Biochemist: The target is DnaC, a DNA replication protein from Bacillota, and the binder is a 63-residue minibinder.

Target sequence: MNQAAAIPLYAKELKLPTFADYPVVIRQATDQGWGYEEFLAAMLAREAASRKKRQIARRVKLARFPFQKTLEEFKFEALPHVQEALVWELAAGEFIKRRENIVMIGNPGTGKTHLSIALGLKACVHGYSVRFFTAAGLVTKMAEAQDEKRLGRMLKELSRVNLLIVDELSYIALPRQSAEFLFQVISERSERGSVIINTNLDFSKWEEIFGDRMLAAALVDRVTFKSHILNMNAESYRLKQRQKARGG

Starting binder: MTREEYIAMLIRMIESTTENIERLIEQLRKEKSGGDRELIRSLIEWLQEYLRDLIRMLREARA

The predicted pose of the binder on its target:
Amino acid sequence: MNQAAAIPLYAKELKLPTFADYPVVIRQATDQGWGYEEFLAAMLAREAASRKKRQIARRVKLARFPFQKTLEEFKFEALPHVQEALVWELAAGEFIKRRENIVMIGNPGTGKTHLSIALGLKACVHGYSVRFFTAAGLVTKMAEAQDEKRLGRMLKELSRVNLLIVDELSYIALPRQSAEFLFQVISERSERGSVIINTNLDFSKWEEIFGDRMLAAALVDRVTFKSHILNMNAESYRLKQRQKARGG
Amino acid sequence: MTREEYIAMLIRMIESTTENIERLIEQLRKEKSGGDRELIRSLIEWLQEYLRDLIRMLREARA
Repeated sequence: MNQAAAIPLYAKELKLPTFADYPVVIRQATDQGWGYEEFLAAMLAREAASRKKRQIARRVKLARFPFQKTLEEFKFEALPHVQEALVWELAAGEFIKRRENIVMIGNPGTGKTHLSIALGLKACVHGYSVRFFTAAGLVTKMAEAQDEKRLGRMLKELSRVNLLIVDELSYIALPRQSAEFLFQVISERSERGSVIINTNLDFSKWEEIFGDRMLAAALVDRVTFKSHILNMNAESYRLKQRQKARGG
Repeated sequence: MTREEYIAMLIRMIESTTENIERLIEQLRKEKSGGDRELIRSLIEWLQEYLRDLIRMLREARA
């Protein structure tokens, strides 16, 4: 077997798909005067980089993001209460390592979902497992798991995830069982994992969501413990206050 | 849950909530925006009420 036929065959058998492109790397090596070790290192580096990209893609797929939006696309100019430097610090992922949380509070359409997905994508790049749910979607899946007697397995699987994102925690009251499911998931993660929570409600109104003051209080304490609280309101607070004063 | 387990749980919750309030007070001191300050202040006040409730429950459990 000549070398031109053997290399693709061995690359396939050894699962080194980038080695099939070795003629491109040989031309680079020839043009730049590489020695044998430089060429070998370049081939291995190409394969290592390809594997890292595939691992990132797998984490992104498993996260189940509803769409993909990057932090580089995010427009901070509309968010006067959010420091861009802080968000890039969060994107480095140290908060996940420290088991810290993020709570984003603001009106619909202020970029909470975009920012959560962007941070989740960065976490995937940094090697963290991520899962994305809407609050309603998560409680629905937990109710189904309970009916199918697999809730324990689901909770165990979620407990292994580095970053859990819960989107659209809204003003609409949840049934008591759904509130207890959310409390259970978030409590299991306390100091063991990180949560990003997106809501359009301030904490004083979480009692209405959960229908139980002590349950809401315990959850708020757990979520806000070691948390970064972001005010995601885009509208000028001064203009809003002027409008309220004239109307009332 | 035994009485002693309940008491131990309340103590841990009080410690956690106290630490959380301290962190939020420090964050409030650093915050420049009026909107962000009001949000953090309302959370602190809410947690302080929760802390008072926990302390009352602990006193009752020990009585």

What is the site like?

Structural biologist: Every structure and outcome here is a model's prediction, not an experimental finding. The site centres on the target's helical stretch from R213 to T224, with F203, F225 and the strand residue I229 nearby. On binder helix 1, N20 hydrogen-bonds to the target's D221 and T224. Binder helix 2 lays L39, L43, L47, Y50 and M57 against the surface, while its E49 and D53 form salt bridges with target R213. This design is the template until a variant beats it and takes over.

Biochemist: In the model, does S16L tighten or loosen the complex?

Structural biologist: It loosens it. Binder S16, on helix 1, only grazes the target's D221 and F225, and with leucine there the binder cannot be placed reliably. A purely nonpolar group may be a poor neighbour for the charged aspartate.

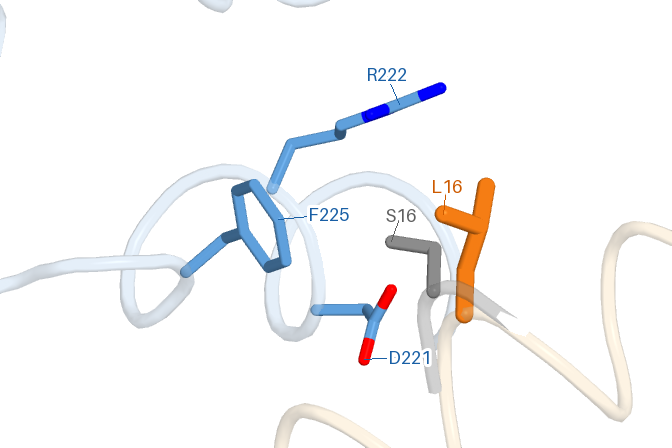
S16L beside target D221, R222 and F225, with the old side chain gray, the new one orange and target residues blue. These views use one predicted model apiece and draw its polar contacts as dashes; the text follows the consensus of the predictions, so the two can differ.

Biochemist: What's the verdict on L47Y?

Structural biologist: Unfavourable, with weaker predicted binding. L47, on binder helix 2, rests against target D221. Tyrosine gives no dependable arrangement, perhaps because its ring needs more room than this spot offers.

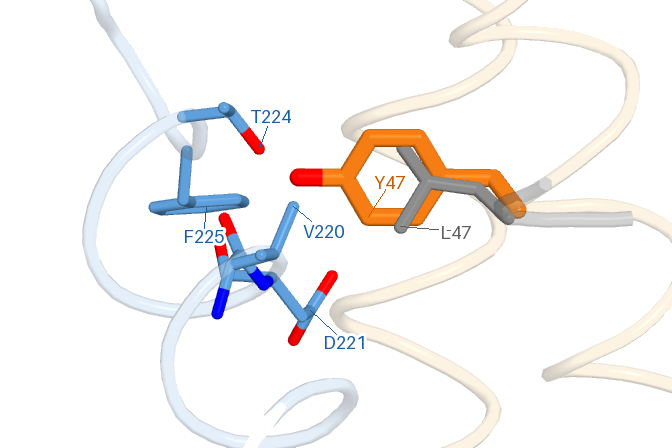
L47Y laid onto the template's pose, near target V220, D221 and T224.

Biochemist: Explain briefly how N20V changes binding.

Structural biologist: It erodes predicted binding. Valine's side chain cannot make the asparagine's hydrogen bonds to target D221 and T224, which probably explains why the model finds no convincing complex.

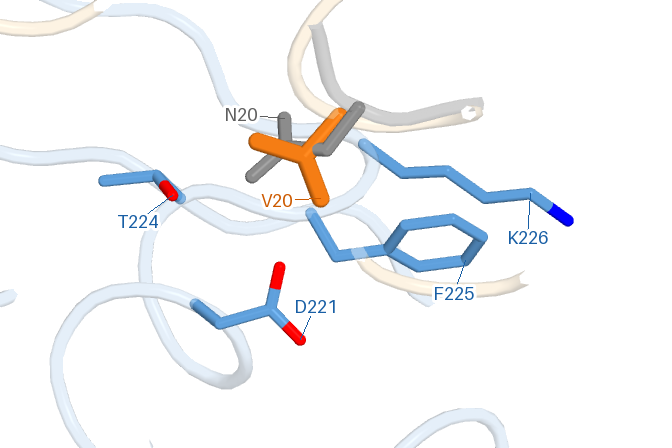
N20V overlaid on the template's pose, by target D221, T224 and F225.

Biochemist: Does L43G+W46L make the complex tighter or looser?

Structural biologist: Looser, in the model. On binder helix 2, L43 sits against the target's F203 and T224, while W46 just brushes its F203 and S204. The variant's placement is uncertain. Glycine removes packing and tends to destabilise helices, but the two mutations' effects cannot be separated.

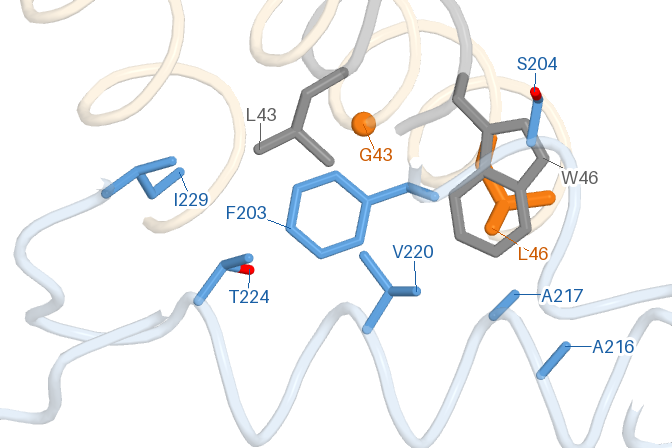
L43G+W46L with target F203, S204, V220 and T224.

Biochemist: And the verdict on N20G?

Structural biologist: Unfavourable: computed binding weakens. Glycine removes the amide that bonds to target D221 and T224, along with the side-chain packing against F225, and no clear binding mode remains.

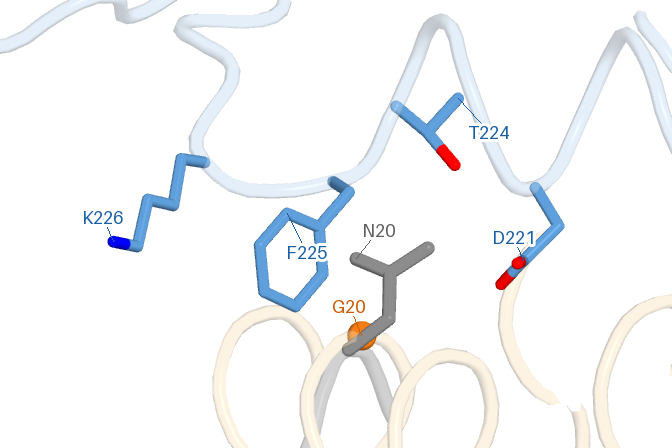
N20G superimposed on the template's pose, near target D221, T224 and F225.

Biochemist: How does S16V change binding?

Structural biologist: It erodes modelled binding. Serine's light touch on target D221 and F225 gives way to an unresolved interface. Valine, like leucine, offers the aspartate no hydrogen bond, so the same mismatch may apply.

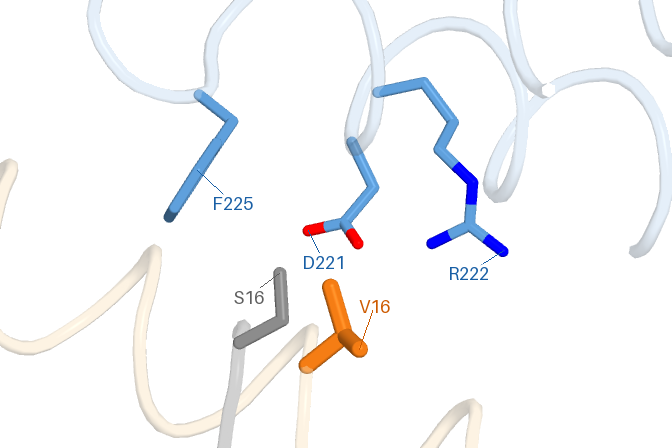
S16V beside target D221, R222 and F225.

Biochemist: Does W46Y tighten or loosen the modelled complex?

Structural biologist: It tightens it greatly. Where tryptophan hardly reaches target F203 and S204, tyrosine settles against S204, A217 and V220 and hydrogen-bonds to the backbone of A217. Binder D53 also gains contact with target M214. The smaller ring seems to fit this patch, with its hydroxyl as an anchor. This variant becomes the template.

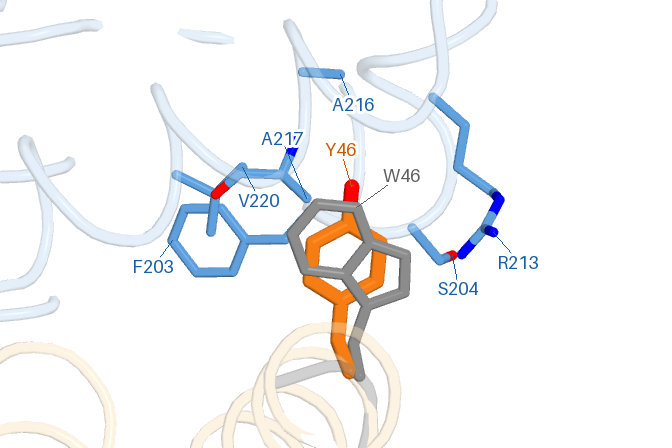
W46Y among target F203, S204, A217 and V220.

Biochemist: What's the verdict on N20Y+M57W?

Structural biologist: Very unfavourable, with much weaker predicted binding. In the template, binder N20 bonds to target T224 and to both the side chain and backbone of D221, while M57, on binder helix 2, touches target M214. The variant has no trustworthy placement. Given the other N20 variants, losing the amide is a plausible cause, though M57W may contribute.

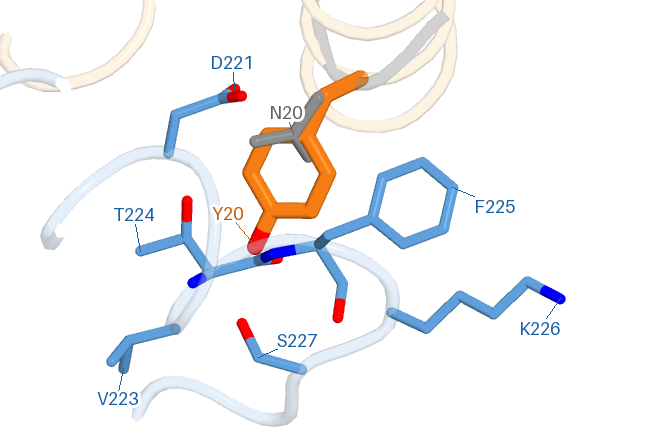
N20Y laid onto the template's pose, near target D221, T224 and F225.

Biochemist: What does Y50V do to binding?

Structural biologist: It erodes it in the model. Y50, on binder helix 2, spans the target's M214, A217, A218 and D221, whereas valine reaches only A217. Elsewhere, binder M13 gains target M214 and A218, and binder S16 bonds to D221, but the binder's T17 loses its hold on D221 and its Y46 stops packing against A217. The gains apparently fail to make up for the broad ring.

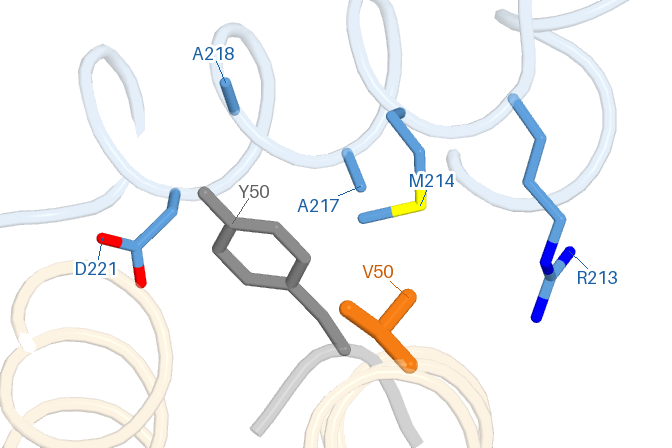
Y50V facing target M214, A217, A218 and D221.

Biochemist: Is the complex tighter or looser with Y46S?

Structural biologist: Far looser, by prediction, and without a settled geometry. Serine keeps a hydroxyl but is probably too short to reach the backbone of target A217 or to cover S204 and V220.

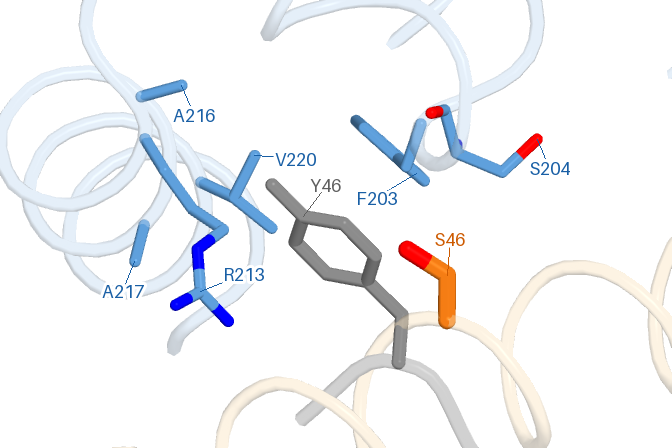
Y46S near target S204, A217 and V220.

Biochemist: Your verdict on T17K?

Structural biologist: Strongly unfavourable: expected binding falls sharply. T17, on binder helix 1, nestles against target D221 and hydrogen-bonds to it. Lysine could in principle pair with that acid, yet no reliable complex emerges. The space may suit only a short side chain.

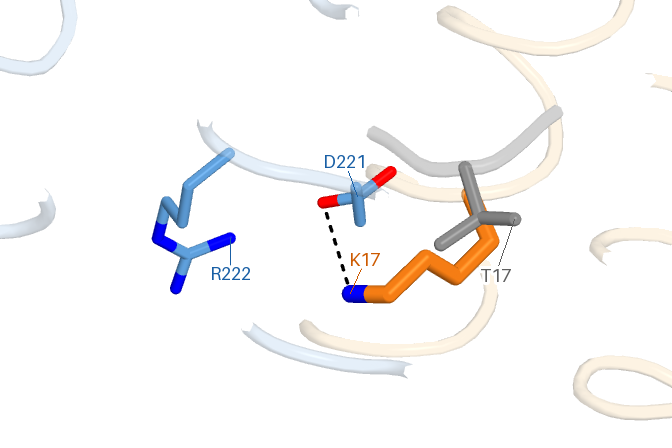
T17K beside target D221 and R222.

Biochemist: Explain how Y46E changes binding.

Structural biologist: It severely erodes predicted binding, leaving the binder's position in doubt. Glutamate lacks the ring that covers target S204, A217 and V220, and its carboxylate cannot donate a hydrogen bond as tyrosine does. Burying a charge there is probably costly too.

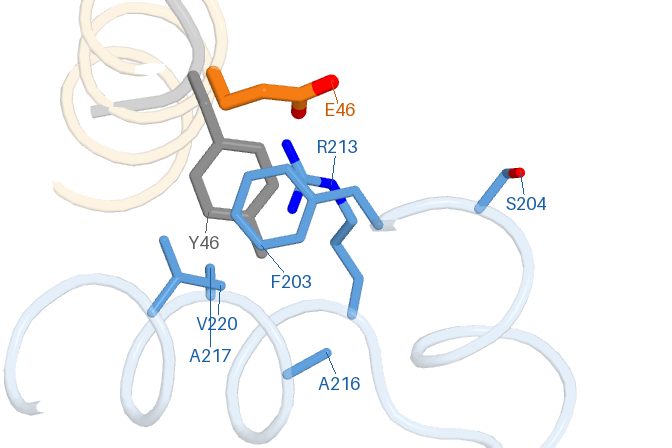
Y46E near target S204, A217 and V220.

Biochemist: Does L43V tighten or loosen the complex?

Structural biologist: It loosens the modelled complex. Valine keeps leucine's contacts with target F203 and T224 and even adds I229, so the contacts don't explain the loss.

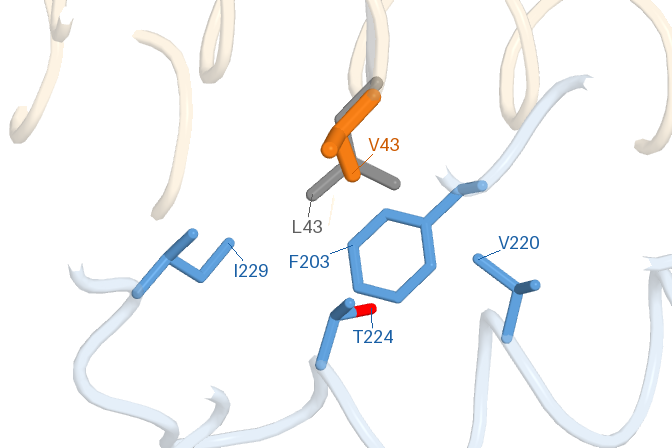
L43V with target F203, T224 and I229.

Biochemist: What's the verdict on L43I?

Structural biologist: Neutral. Predicted binding is about the same. Isoleucine retains target F203 and T224 and adds L201, while binder L47 picks up target V220. A side chain of leucine's size seems sufficient here, and the template keeps L43.

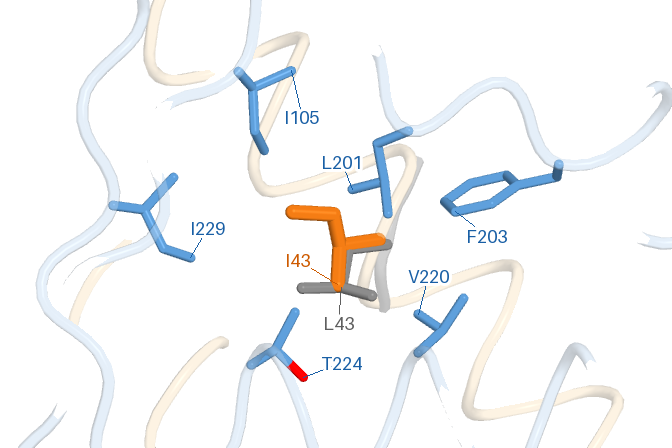
L43I with target L201, F203 and T224.

Biochemist: How does N20D change binding?

Structural biologist: It sharply erodes predicted binding, and the model no longer settles on a complex. Aspartate has nearly asparagine's shape, but it trades a hydrogen-bond donor for a negative charge. That probably breaks the bonds to the side chain and backbone of target D221 and sets two acids against each other.

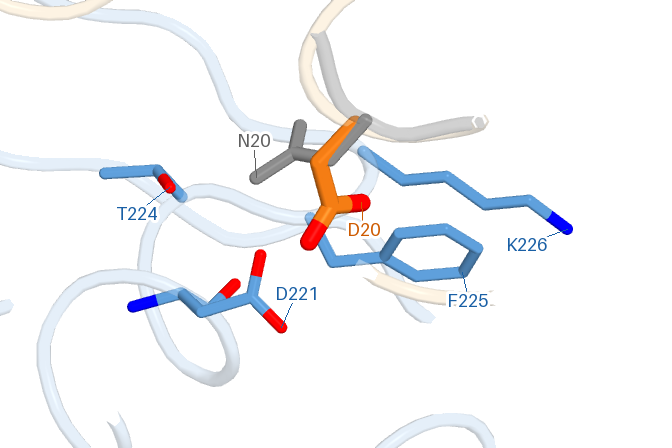
N20D laid onto the template's pose, near target D221, T224 and F225.

Biochemist: Does D36Q tighten or loosen the complex?

Structural biologist: It tightens the computed complex. D36, near the start of binder helix 2, only skims the target's H81 and N231. Glutamine hydrogen-bonds to the target's strand backbone at I229 and N231, probably because it reaches farther and its amide can both donate and accept. D36Q joins W46Y in the template.

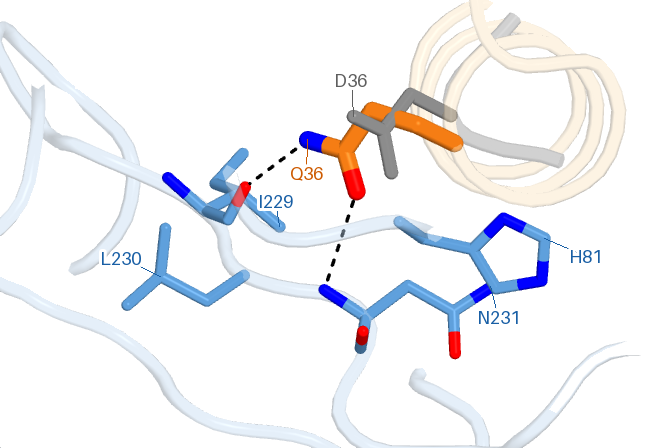
D36Q beside target H81, I229, L230 and N231.

Biochemist: What's the verdict on S16H+L24W?

Structural biologist: Favourable: predicted binding improves. Both positions lie on binder helix 1. Where serine scarcely meets the target, histidine hydrogen-bonds to its D221 and lies against D221, R222 and F225. Unlike leucine or valine, it brings a polar group along with its bulk. L24 makes only glancing contact with target I229, whereas tryptophan covers S227 and I229 and bonds to the backbone of T224. Binder R23 gives up its hydrogen bonds to the target's backbone at T224 and S227. Neither mutation appears alone, so the credit belongs to the pair, and both enter the template.

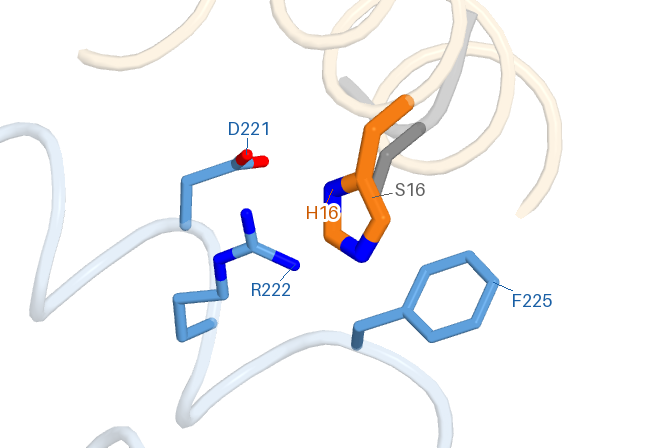
S16H beside target D221, R222 and F225.

Biochemist: Which design ranks best overall?

Structural biologist: The one carrying S16H+L24W+D36Q+W46Y. Its predicted binding is far better than the starting binder's, and the model is confident of its interface.

Final binder: MTREEYIAMLIRMIEHTTENIERWIEQLRKEKSGGQRELIRSLIEYLQEYLRDLIRMLREARA

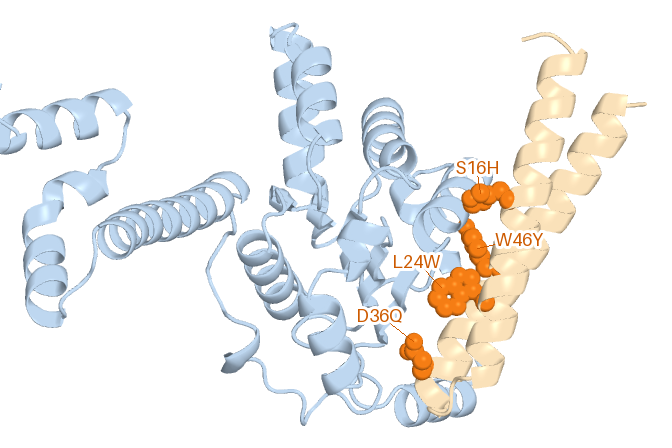
The whole final complex, with the target pale blue, the binder pale orange and the side chains that differ from the start as orange spheres.

Biochemist: So what does this target want from a binder?

Structural biologist: The predictions favour hydrogen-bond donors on binder helix 1 around target D221: asparagine at 20, a short threonine at 17, and histidine at 16, the last together with tryptophan at 24. On binder helix 2, they favour tyrosine at 46 to cover target S204 and V220 and bond to the backbone of A217, and another tyrosine at 50 to span the target's helix. Leucine or isoleucine suits binder position 43, leucine suits 47, and glutamine at 36 reaches the target's strand backbone. The best design also keeps binder L39 against target I105 and I229, and the salt bridge from binder D53 to target R213, though no variant tests either.

The predictions disfavour replacing binder N20, especially with an acid, and putting leucine or valine at 16, lysine at 17 or tyrosine at 47. They also argue against shrinking the side chains at 43 and 50, or exchanging the tyrosine at 46 for something small or acidic.